Q: The target is a PemK/MazF family toxin from a type II toxin-antitoxin system, with this sequence: MKGDIVFVRFPYTDMTNAKPRPALVLHEEKDEVVLAYISSRVPIVPTKTDVLVLRSDSFFEATGLKRDSVIKLSVLATLKKWFIEGLFGEADGTLRHEINTKLALCYRL

The starting binder is a nanobody: QLQLVESGGGLVQAGGSMRLSCAASRNFSRDTVGWHRQAPGKQRELVAKIVLDFTFYADSVKGRFTISRDNTKNTVYLQMNSLKVEDTAVYYCAAIIVPGGRTYWGQGTQVTVSS

The two are predicted to dock like this:
């Protein structure tokens, strides 16, 4: 499950969401997962915590994403596993390397 | 393409047991698989699903139904015990394929629980 891209119905958002949203699994506990948000709103100027996942990237197909996207490593949620509706795809080795590099930078104390 | 073929439905008395099977046309070890049901006049509802190594159950069936997957046979099962008249529905096998998350459905199998 770590490194998988899942689709999740977020229970505490104020906005009506008829579709589950993609998220990256960063960490797994017995009954919970730590997720990073994935957005199709790709910023003009990505922050240090943004990981771009573009249709032109070699790792895009494995993710199962449909559009240019950004993994927002600064936007984390811990959810019960039962909010996971299914598996969308995964981050491959190239994408995992970039994610791990940015995680180390973002959360180093 | 993924094809899903359900079997095992039919008529059963309340309190009885039944096992549904869903054969997949290819390996689905990373796909999300599950069972849904639709009673007359009601919306289709999730009964049980397997996401990787985790299982989830609707509250109405928890403790009575068990979902399992045999990846060597490309088959997912639903063991239904202590059946109630309220369990009467058409049961559908579903799989969400990796990558991309497209959902495939079986044709459905009728389960009828008589009192």
């Amino acid at each position: 499950m770590k490194g998988d891209i899942v689709f999740v119905r977020f229970p505490y958002t104020d906005m009506t969401n008829a579709k589950p949203r993609p998220a990256l699994v960063l960490h797994e506990e017995k009954d919970e997962v730590v997720l990073a948000y994935i957005s199709s709103r790709v910023p003009i100027v990505p922050t240090k915590t943004d990981v771009l996942v573009l249709r032109s990237d070699s790792f895009f197909e494995a993710t199962g994403l449909k559009r240019d996207s950004v993994i927002k490593l600064s936007v984390l949620a811990t959810l019960k596993k039962w909010f996971i509706e299914g598996l969308f795809g995964e981050a491959d080795g190239t994408l995992r390397h970039e994610i791990n590099t940015k995680l180390a930078l973002c959360y180093r104390l | 393409q993924l094809q899903l073929v359900e079997s095992g439905g039919g008529l059963v008395q309340a309190g009885g047991s039944m096992r549904l099977s869903c054969a997949a046309s290819r390996n689905f070890s990373r796909d999300t698989v599950g069972w849904h049901r639709q009673a007359p006049g009601k919306q289709r509802e999730l009964v049980a699903k397997i996401v990787l190594d985790f299982t989830f159950y609707a509250d109405s069936v928890k403790g009575r139904f068990t979902i399992s997957r045999d990846n060597t046979k490309n088959t997912v099962y639903l063991q239904m015990n202590s059946l109630k008249v309220e369990d009467t529905a058409v049961y559908y096998c579903a799989a969400i394929i990796v990558p991309g998350g497209r959902t495939y459905w079986g044709q459905g199998t009728q389960v009828t629980v008589s009192s």

Where do they meet?

A: The site spans the target's strand residues V6, F7, R9 and E85 to G89, helical residues K81 and W82, and loop residues M1, K66 and I84. Numbering is sequential along each chain, with no antibody scheme. All structures and outcomes here are computed predictions, not measurements.

Q: The starting design is our incumbent, the best so far. Its T32, in CDR1, rests on target G86 and hydrogen-bonds to the L87 backbone. What happens to affinity when T32R is introduced?

A: Predicted affinity falls sharply. The variant has no reliable pose, so its contacts are unknown. With the neighbouring loops as they are, a long arginine may be unable to replace threonine's short reach to the strand.

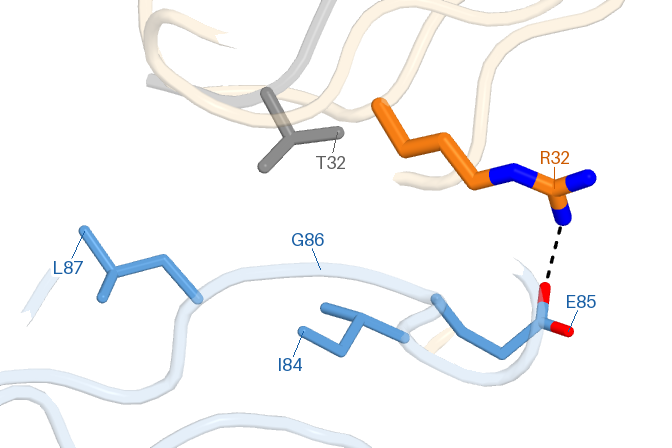
T32R is shown by target I84, E85, G86 and L87, with the old side chain gray, the new one orange and target residues blue. In every panel, a dashed line is a polar contact in that particular model; the text goes by what most predictions agree on, which may be fewer bonds.

Q: Binder G100, in CDR3, uses its backbone to hydrogen-bond with target K66 and F88. What verdict would you give G100N?

A: Unfavourable; predicted binding goes far down, and the binder cannot be placed with confidence. Glycine allows unusual backbone angles, which this arrangement of the loop may need.

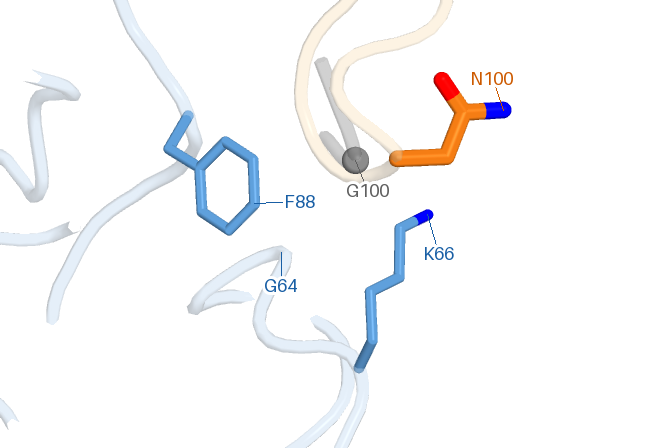
G100N is laid onto the earlier pose beside target G64, K66 and F88.

Q: Binder I96, also in CDR3, only grazes target E85 and L87. Would I96L be considered affinity-maturing?

A: No, it is predicted to erode affinity severely. No dependable complex emerges, and such faint original contacts don't explain so large a loss.

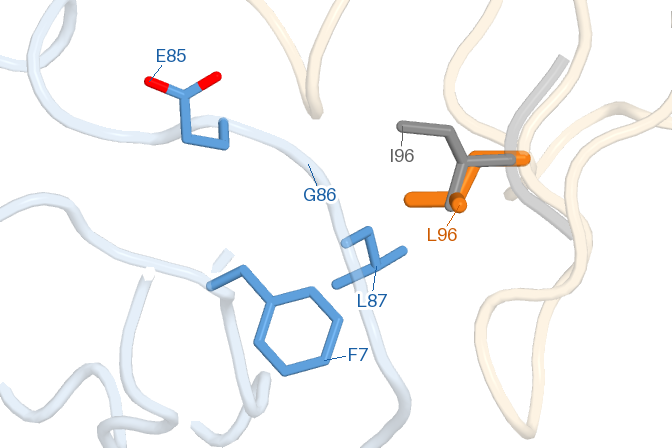
I96L is shown with target F7, E85, G86 and L87.

Q: Take L52I, F56N and G101M together. In the binder's CDR2, L52 lies against target M1 and L87, and F56 against K81 and W82, while CDR3's G101 brushes L87 and F88. Does this variant bind more or less avidly?

A: Far less avidly, the prediction suggests, with no settled pose. Losing the ring at binder position 56 could contribute, but the three effects cannot be separated.

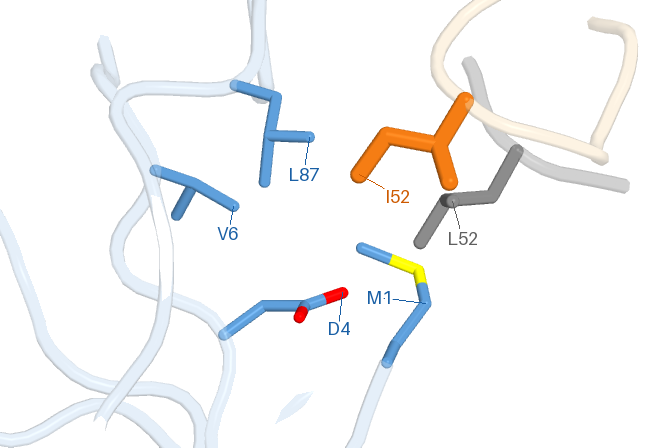
L52I is shown with target M1, D4, V6 and L87.

Q: Binder R30 forms salt bridges with target D4 and E90 and touches L87. Binder T32 meets target G86 and L87, and binder F54 meets M1, E28 and K81. What's the effect of R30N, T32F and F54Q?

A: Negative, and strongly so in the prediction. The binding geometry is unresolved. Removing a charge and a ring while adding bulk beside the strand offers several possible causes.

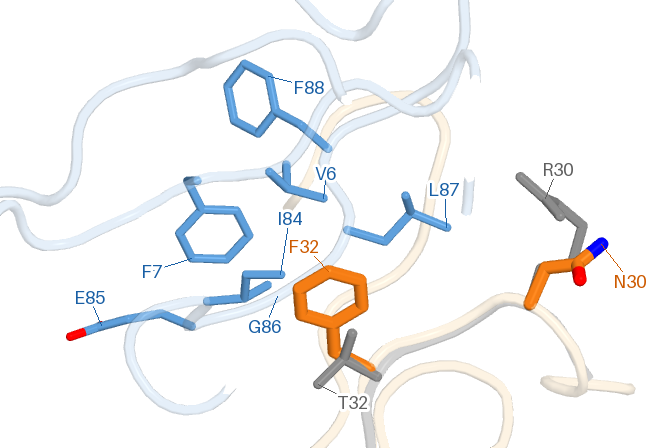
T32F and R30N are laid onto the earlier pose near target V6, F7 and I84 to F88.

Q: R30E, L52F and F54Y alter that same salt-bridging arginine and the two binder residues touching target M1. What happens to affinity?

A: It drops steeply in the prediction, without a trustworthy pose. Glutamate might be repelled by target D4 and E90, though the two enlarged side chains could also be responsible.

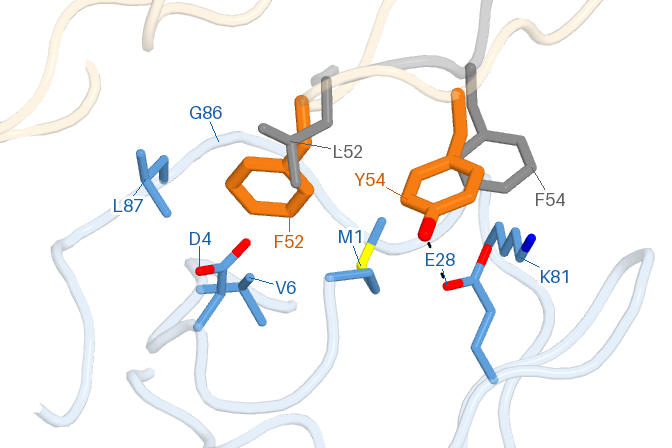
F54Y and L52F are shown near target M1, D4, E28, K81 and L87.

Q: Now combine T32R, I96L and G100N, still on the starting design. There, binder T32 contacts target G86 and L87, I96 skims E85 and L87, and G100 bonds to K66 and F88. What's the verdict?

A: Favourable; predicted binding goes up, and this variant becomes the incumbent. The pose shifts. Binder R32 lies against target E85, making both a salt bridge and a backbone-to-backbone hydrogen bond with it. Binder L96 rests on target F7, which N100 just brushes.

Elsewhere, binder R30 gives up its salt bridge to target D4 and gains hydrogen bonds to the L87 and F88 backbones. Binder framework residue L46 reaches target W82, while binder K49 loses its bond to the I84 backbone. Each substitution is very damaging alone, so they probably support a new arrangement that none can establish singly.

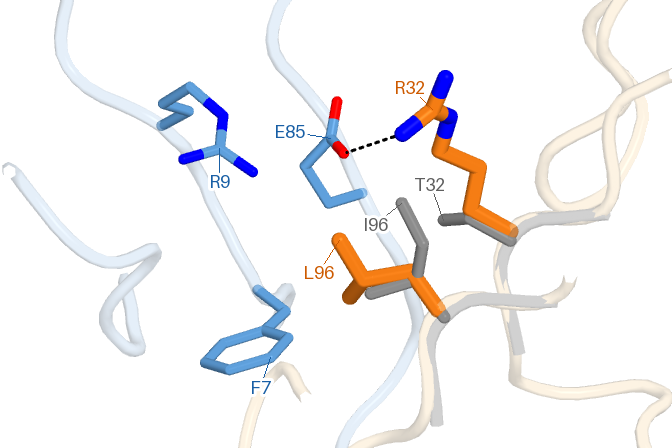
T32R and I96L are shown by target F7, R9 and E85, with the old binder laid onto the new pose.

Q: In this incumbent, F28 has no steady target contact, V51 sits against target I84 and E85, and V98 nestles among F7, G86, L87 and F88. Would F28V, V51I and V98G together mature affinity?

A: No, they greatly erode predicted affinity and leave the pose uncertain. V98G is a plausible culprit because it removes a well-surrounded side chain, but this variant doesn't isolate it.

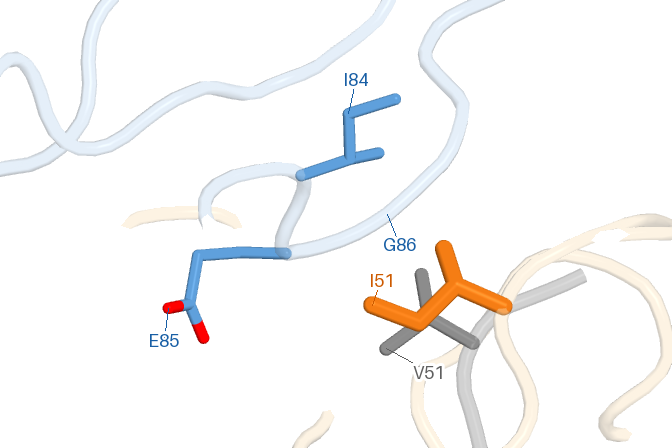
V51I is shown with target I84, E85 and G86.

Q: Binder F56 still lies against target K81 and W82. After F56R, is binding more or less avid?

A: Less avid, as modelled. R56 keeps target W82 but loses K81, and binder L46 and K49 no longer pack against W82. A ring probably suits the tryptophan and the lysine's hydrocarbon stem better than a flexible, polar side chain does.

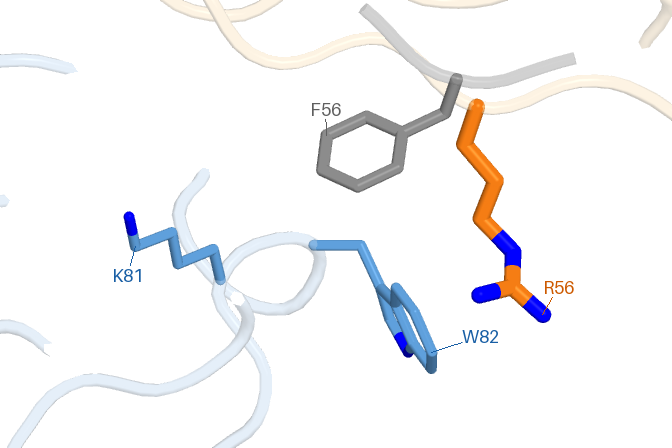
F56R is shown with target K81 and W82.

Q: What about F28V alone, at that CDR1 position with no lasting target contact? Its effect?

A: Positive. Predicted binding improves, and F28V joins the incumbent. Valine makes no steady contact either, so the contacts don't explain the gain. An indirect effect on the loop's shape is possible.

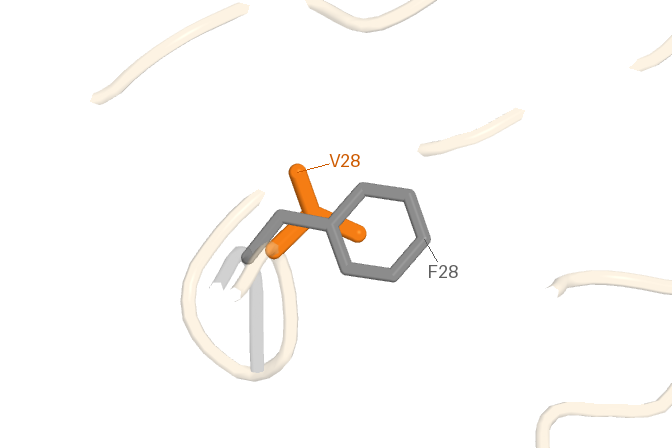
F28V is shown with no target residue close enough to draw.

Q: Binder R32 sits near the like charge of target R9, while holding E85 through packing, a salt bridge and a backbone hydrogen bond. What happens to affinity with R32H?

A: Computed affinity plunges, and no convincing pose is found. Histidine is shorter and mostly uncharged, so it probably cannot supply the hold on E85 that the shifted pose uses.

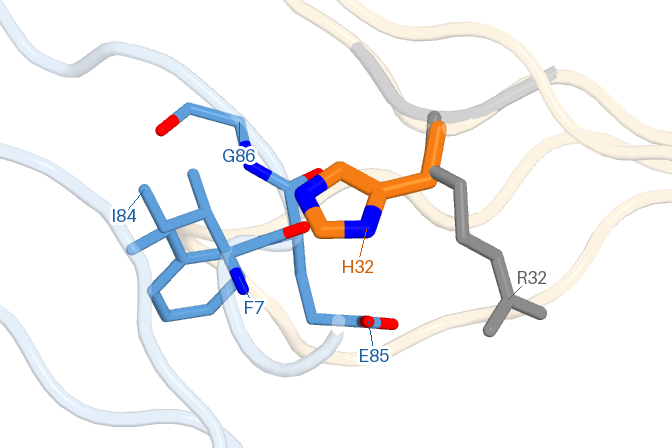
R32H is laid onto the earlier pose beside target F7, I84, E85 and G86.

Q: Binder L52 now leans on target L87. What verdict would you give L52I by itself?

A: Favourable; modelled binding goes up, and the substitution is kept. I52 touches the same L87, so branching closer to the backbone may simply fit better. Like F28V, it also appears in a losing trio, which shows how little a group's result says about each member.

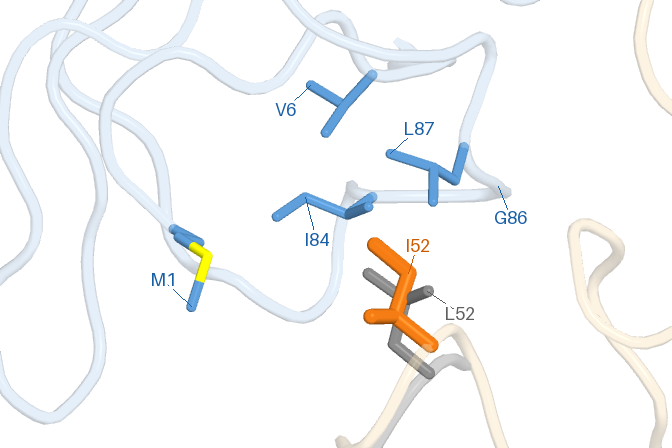
L52I is shown with target M1, V6, I84, G86 and L87.

Q: Binder R32 grips target E85, N100 grazes target F7, and T103 has no regular partner. Would R32P, N100D and T103L count as affinity-maturing?

A: No, expected affinity erodes badly, with no reliable placement. Proline lacks both arginine's charge and a backbone hydrogen to donate, making R32P a reasonable suspect, though the other two may contribute.

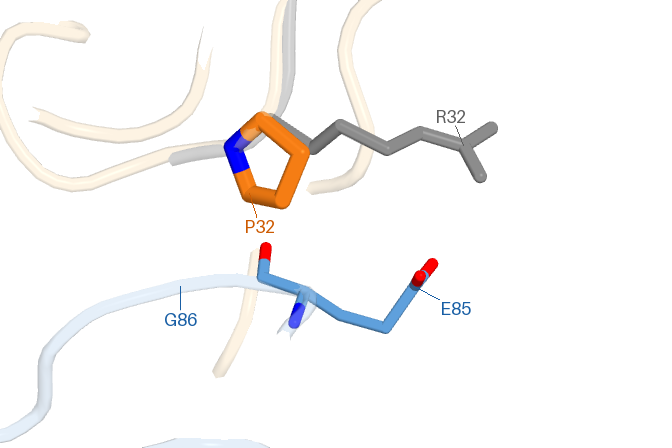
R32P is laid onto the earlier pose beside target E85 and G86.

Q: Binder V51 fits against target I84 and E85. After V51W, does the nanobody bind more or less avidly?

A: Much less avidly, by the prediction, and the complex is poorly defined. Tryptophan is probably too large for the space that valine occupies.

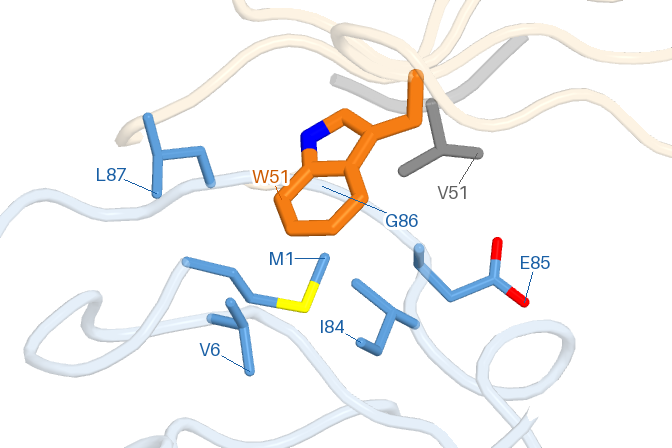
V51W is shown with target M1, V6 and I84 to L87.

Q: Binder K49, in CDR2, lies along target W82, hydrogen-bonds to its backbone and forms a salt bridge with E85. What does K49F do?

A: Negative; predicted binding weakens. F49 still touches W82 but makes neither polar interaction. Binder R32 trades its E85 salt bridge for hydrogen bonds to the target's W82 and I84 backbones. Binder V51 gains target G86, but F56 loses K81 and L96 loses F7. Leaving E85 without either salt bridge likely outweighs the new contacts.

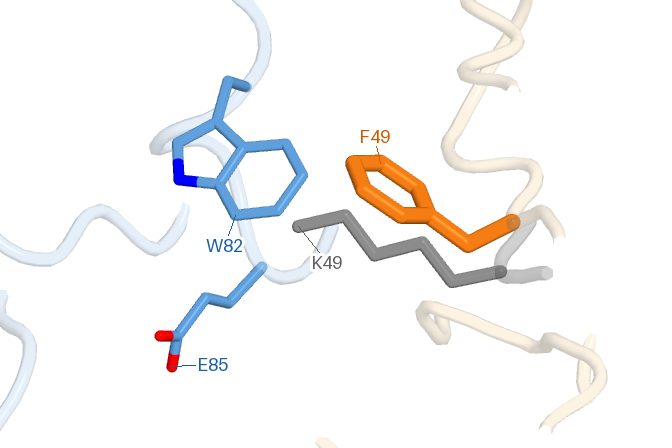
K49F is shown with target W82 and E85.

Q: Return to binder F56, which covers target K81 and W82. What happens to affinity with F56Q?

A: Predicted affinity falls. Q56 retains only W82, and binder K49 stops packing against that tryptophan. Since neutral glutamine loses ground as arginine does, the missing ring seems a better explanation than charge alone.

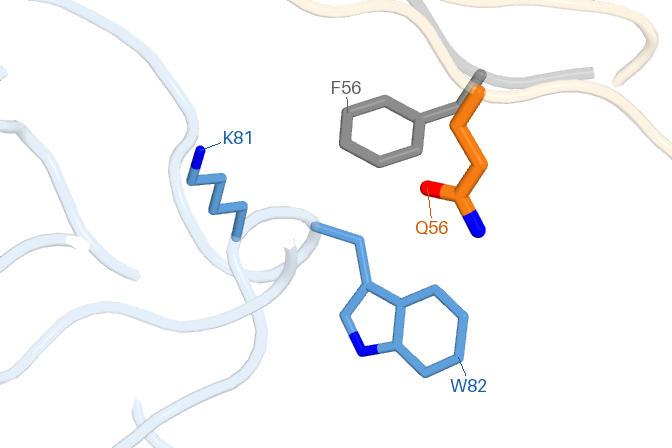
F56Q is shown with target K81 and W82.

Q: Binder R30 rests on target L87, pairs with it backbone to backbone, and hydrogen-bonds to the F88 backbone. What's your verdict on R30Y?

A: Unfavourable; computed binding drops a long way, and no pose is credible. A stiff aromatic side chain may be unable to run along L87 and reach F88 as arginine does.

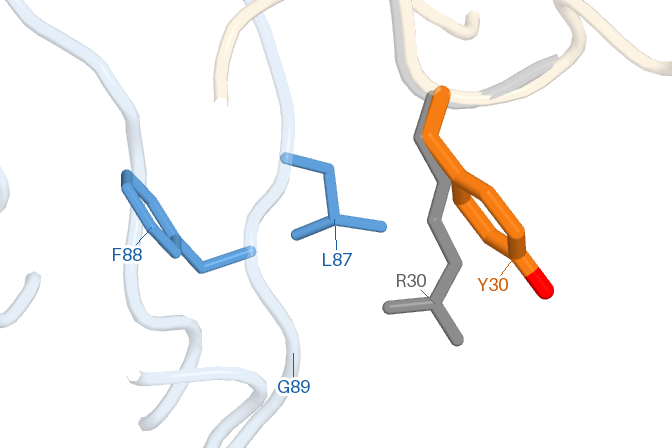
R30Y is laid onto the earlier pose beside target L87, F88 and G89.

Q: Binder F54, in CDR2, touches target K81. Would F54L be affinity-maturing?

A: Yes, it is predicted to mature affinity, and it enters the incumbent. L54 keeps the K81 contact. A smaller hydrophobic side chain may sit more comfortably on the lysine's stem, although no new contact accounts for the gain.

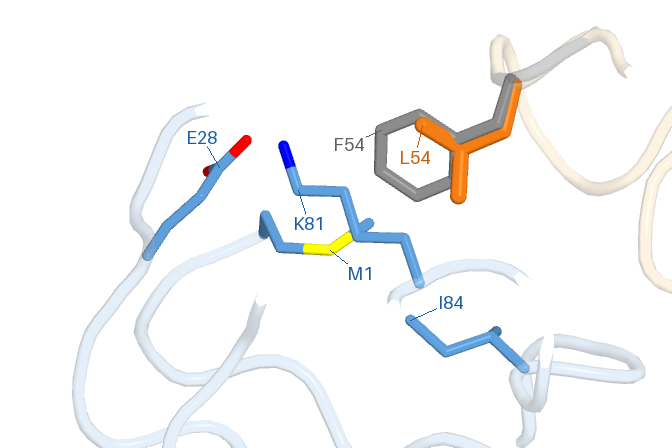
F54L is shown with target M1, E28, K81 and I84.

Q: Binder R30 holds target L87 and F88, L54 touches K81, and V98 contacts F7 and G86 to F88. After R30I, L54Y and V98Q, is binding more or less avid?

A: Far less avid in the prediction, with no clear pose. Isoleucine cannot make side-chain hydrogen bonds, and glutamine brings a polar group to a greasy patch. Either could matter, as could the tyrosine.

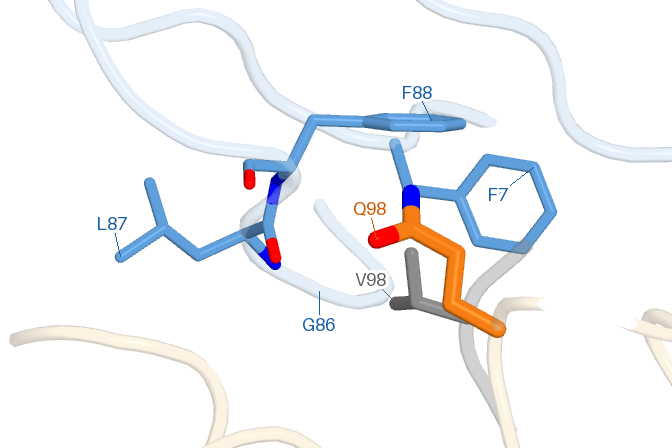
V98Q is laid onto the earlier pose beside target F7, G86, L87 and F88.

Q: Which design is best overall?

A: The incumbent carrying F28V, T32R, L52I, F54L, I96L and G100N. It has a confidently modelled interface and is predicted to bind far better than the start. Its sequence is: QLQLVESGGGLVQAGGSMRLSCAASRNVSRDRVGWHRQAPGKQRELVAKIVIDLTFYADSVKGRFTISRDNTKNTVYLQMNSLKVEDTAVYYCAALIVPNGRTYWGQGTQVTVSS

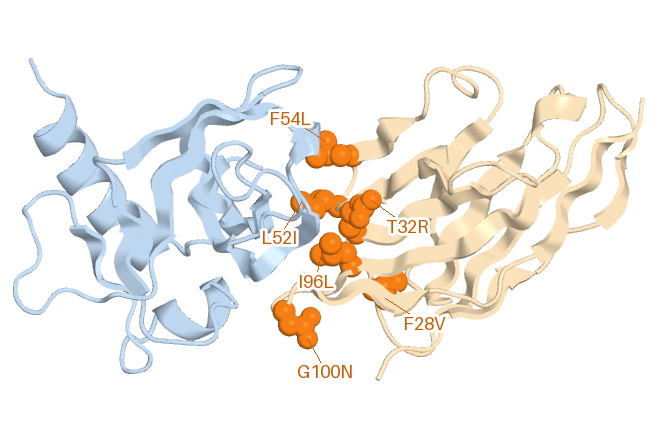
The whole final complex shows the target in pale blue and the binder in pale orange, with side chains that differ from the start as orange spheres.

Q: What does this target want from a binder?

A: The predictions favour backbone pairing with the target's E85 to F88 strand through binder R30 and R32, with positive charges from R32 and K49 around target E85. That arrangement appears when R32, L96 and N100 arrive together.

They also favour modestly sized hydrophobic side chains on the binder: V51 against target I84 and E85, I52 on L87, L54 on K81, L96 on F7, and V98 among F7, L87 and F88. Binder P99 adds contact with target K66 and F88. Target W82 is best served by an aromatic ring at binder position 56, alongside L46 and K49. Away from the contacts, valine is preferred to phenylalanine at binder position 28.

They argue against great bulk at binder position 51, polar replacements for F56, and giving up R30, R32 or K49. Replacing V98 also looks risky, though that evidence comes only from combined substitutions.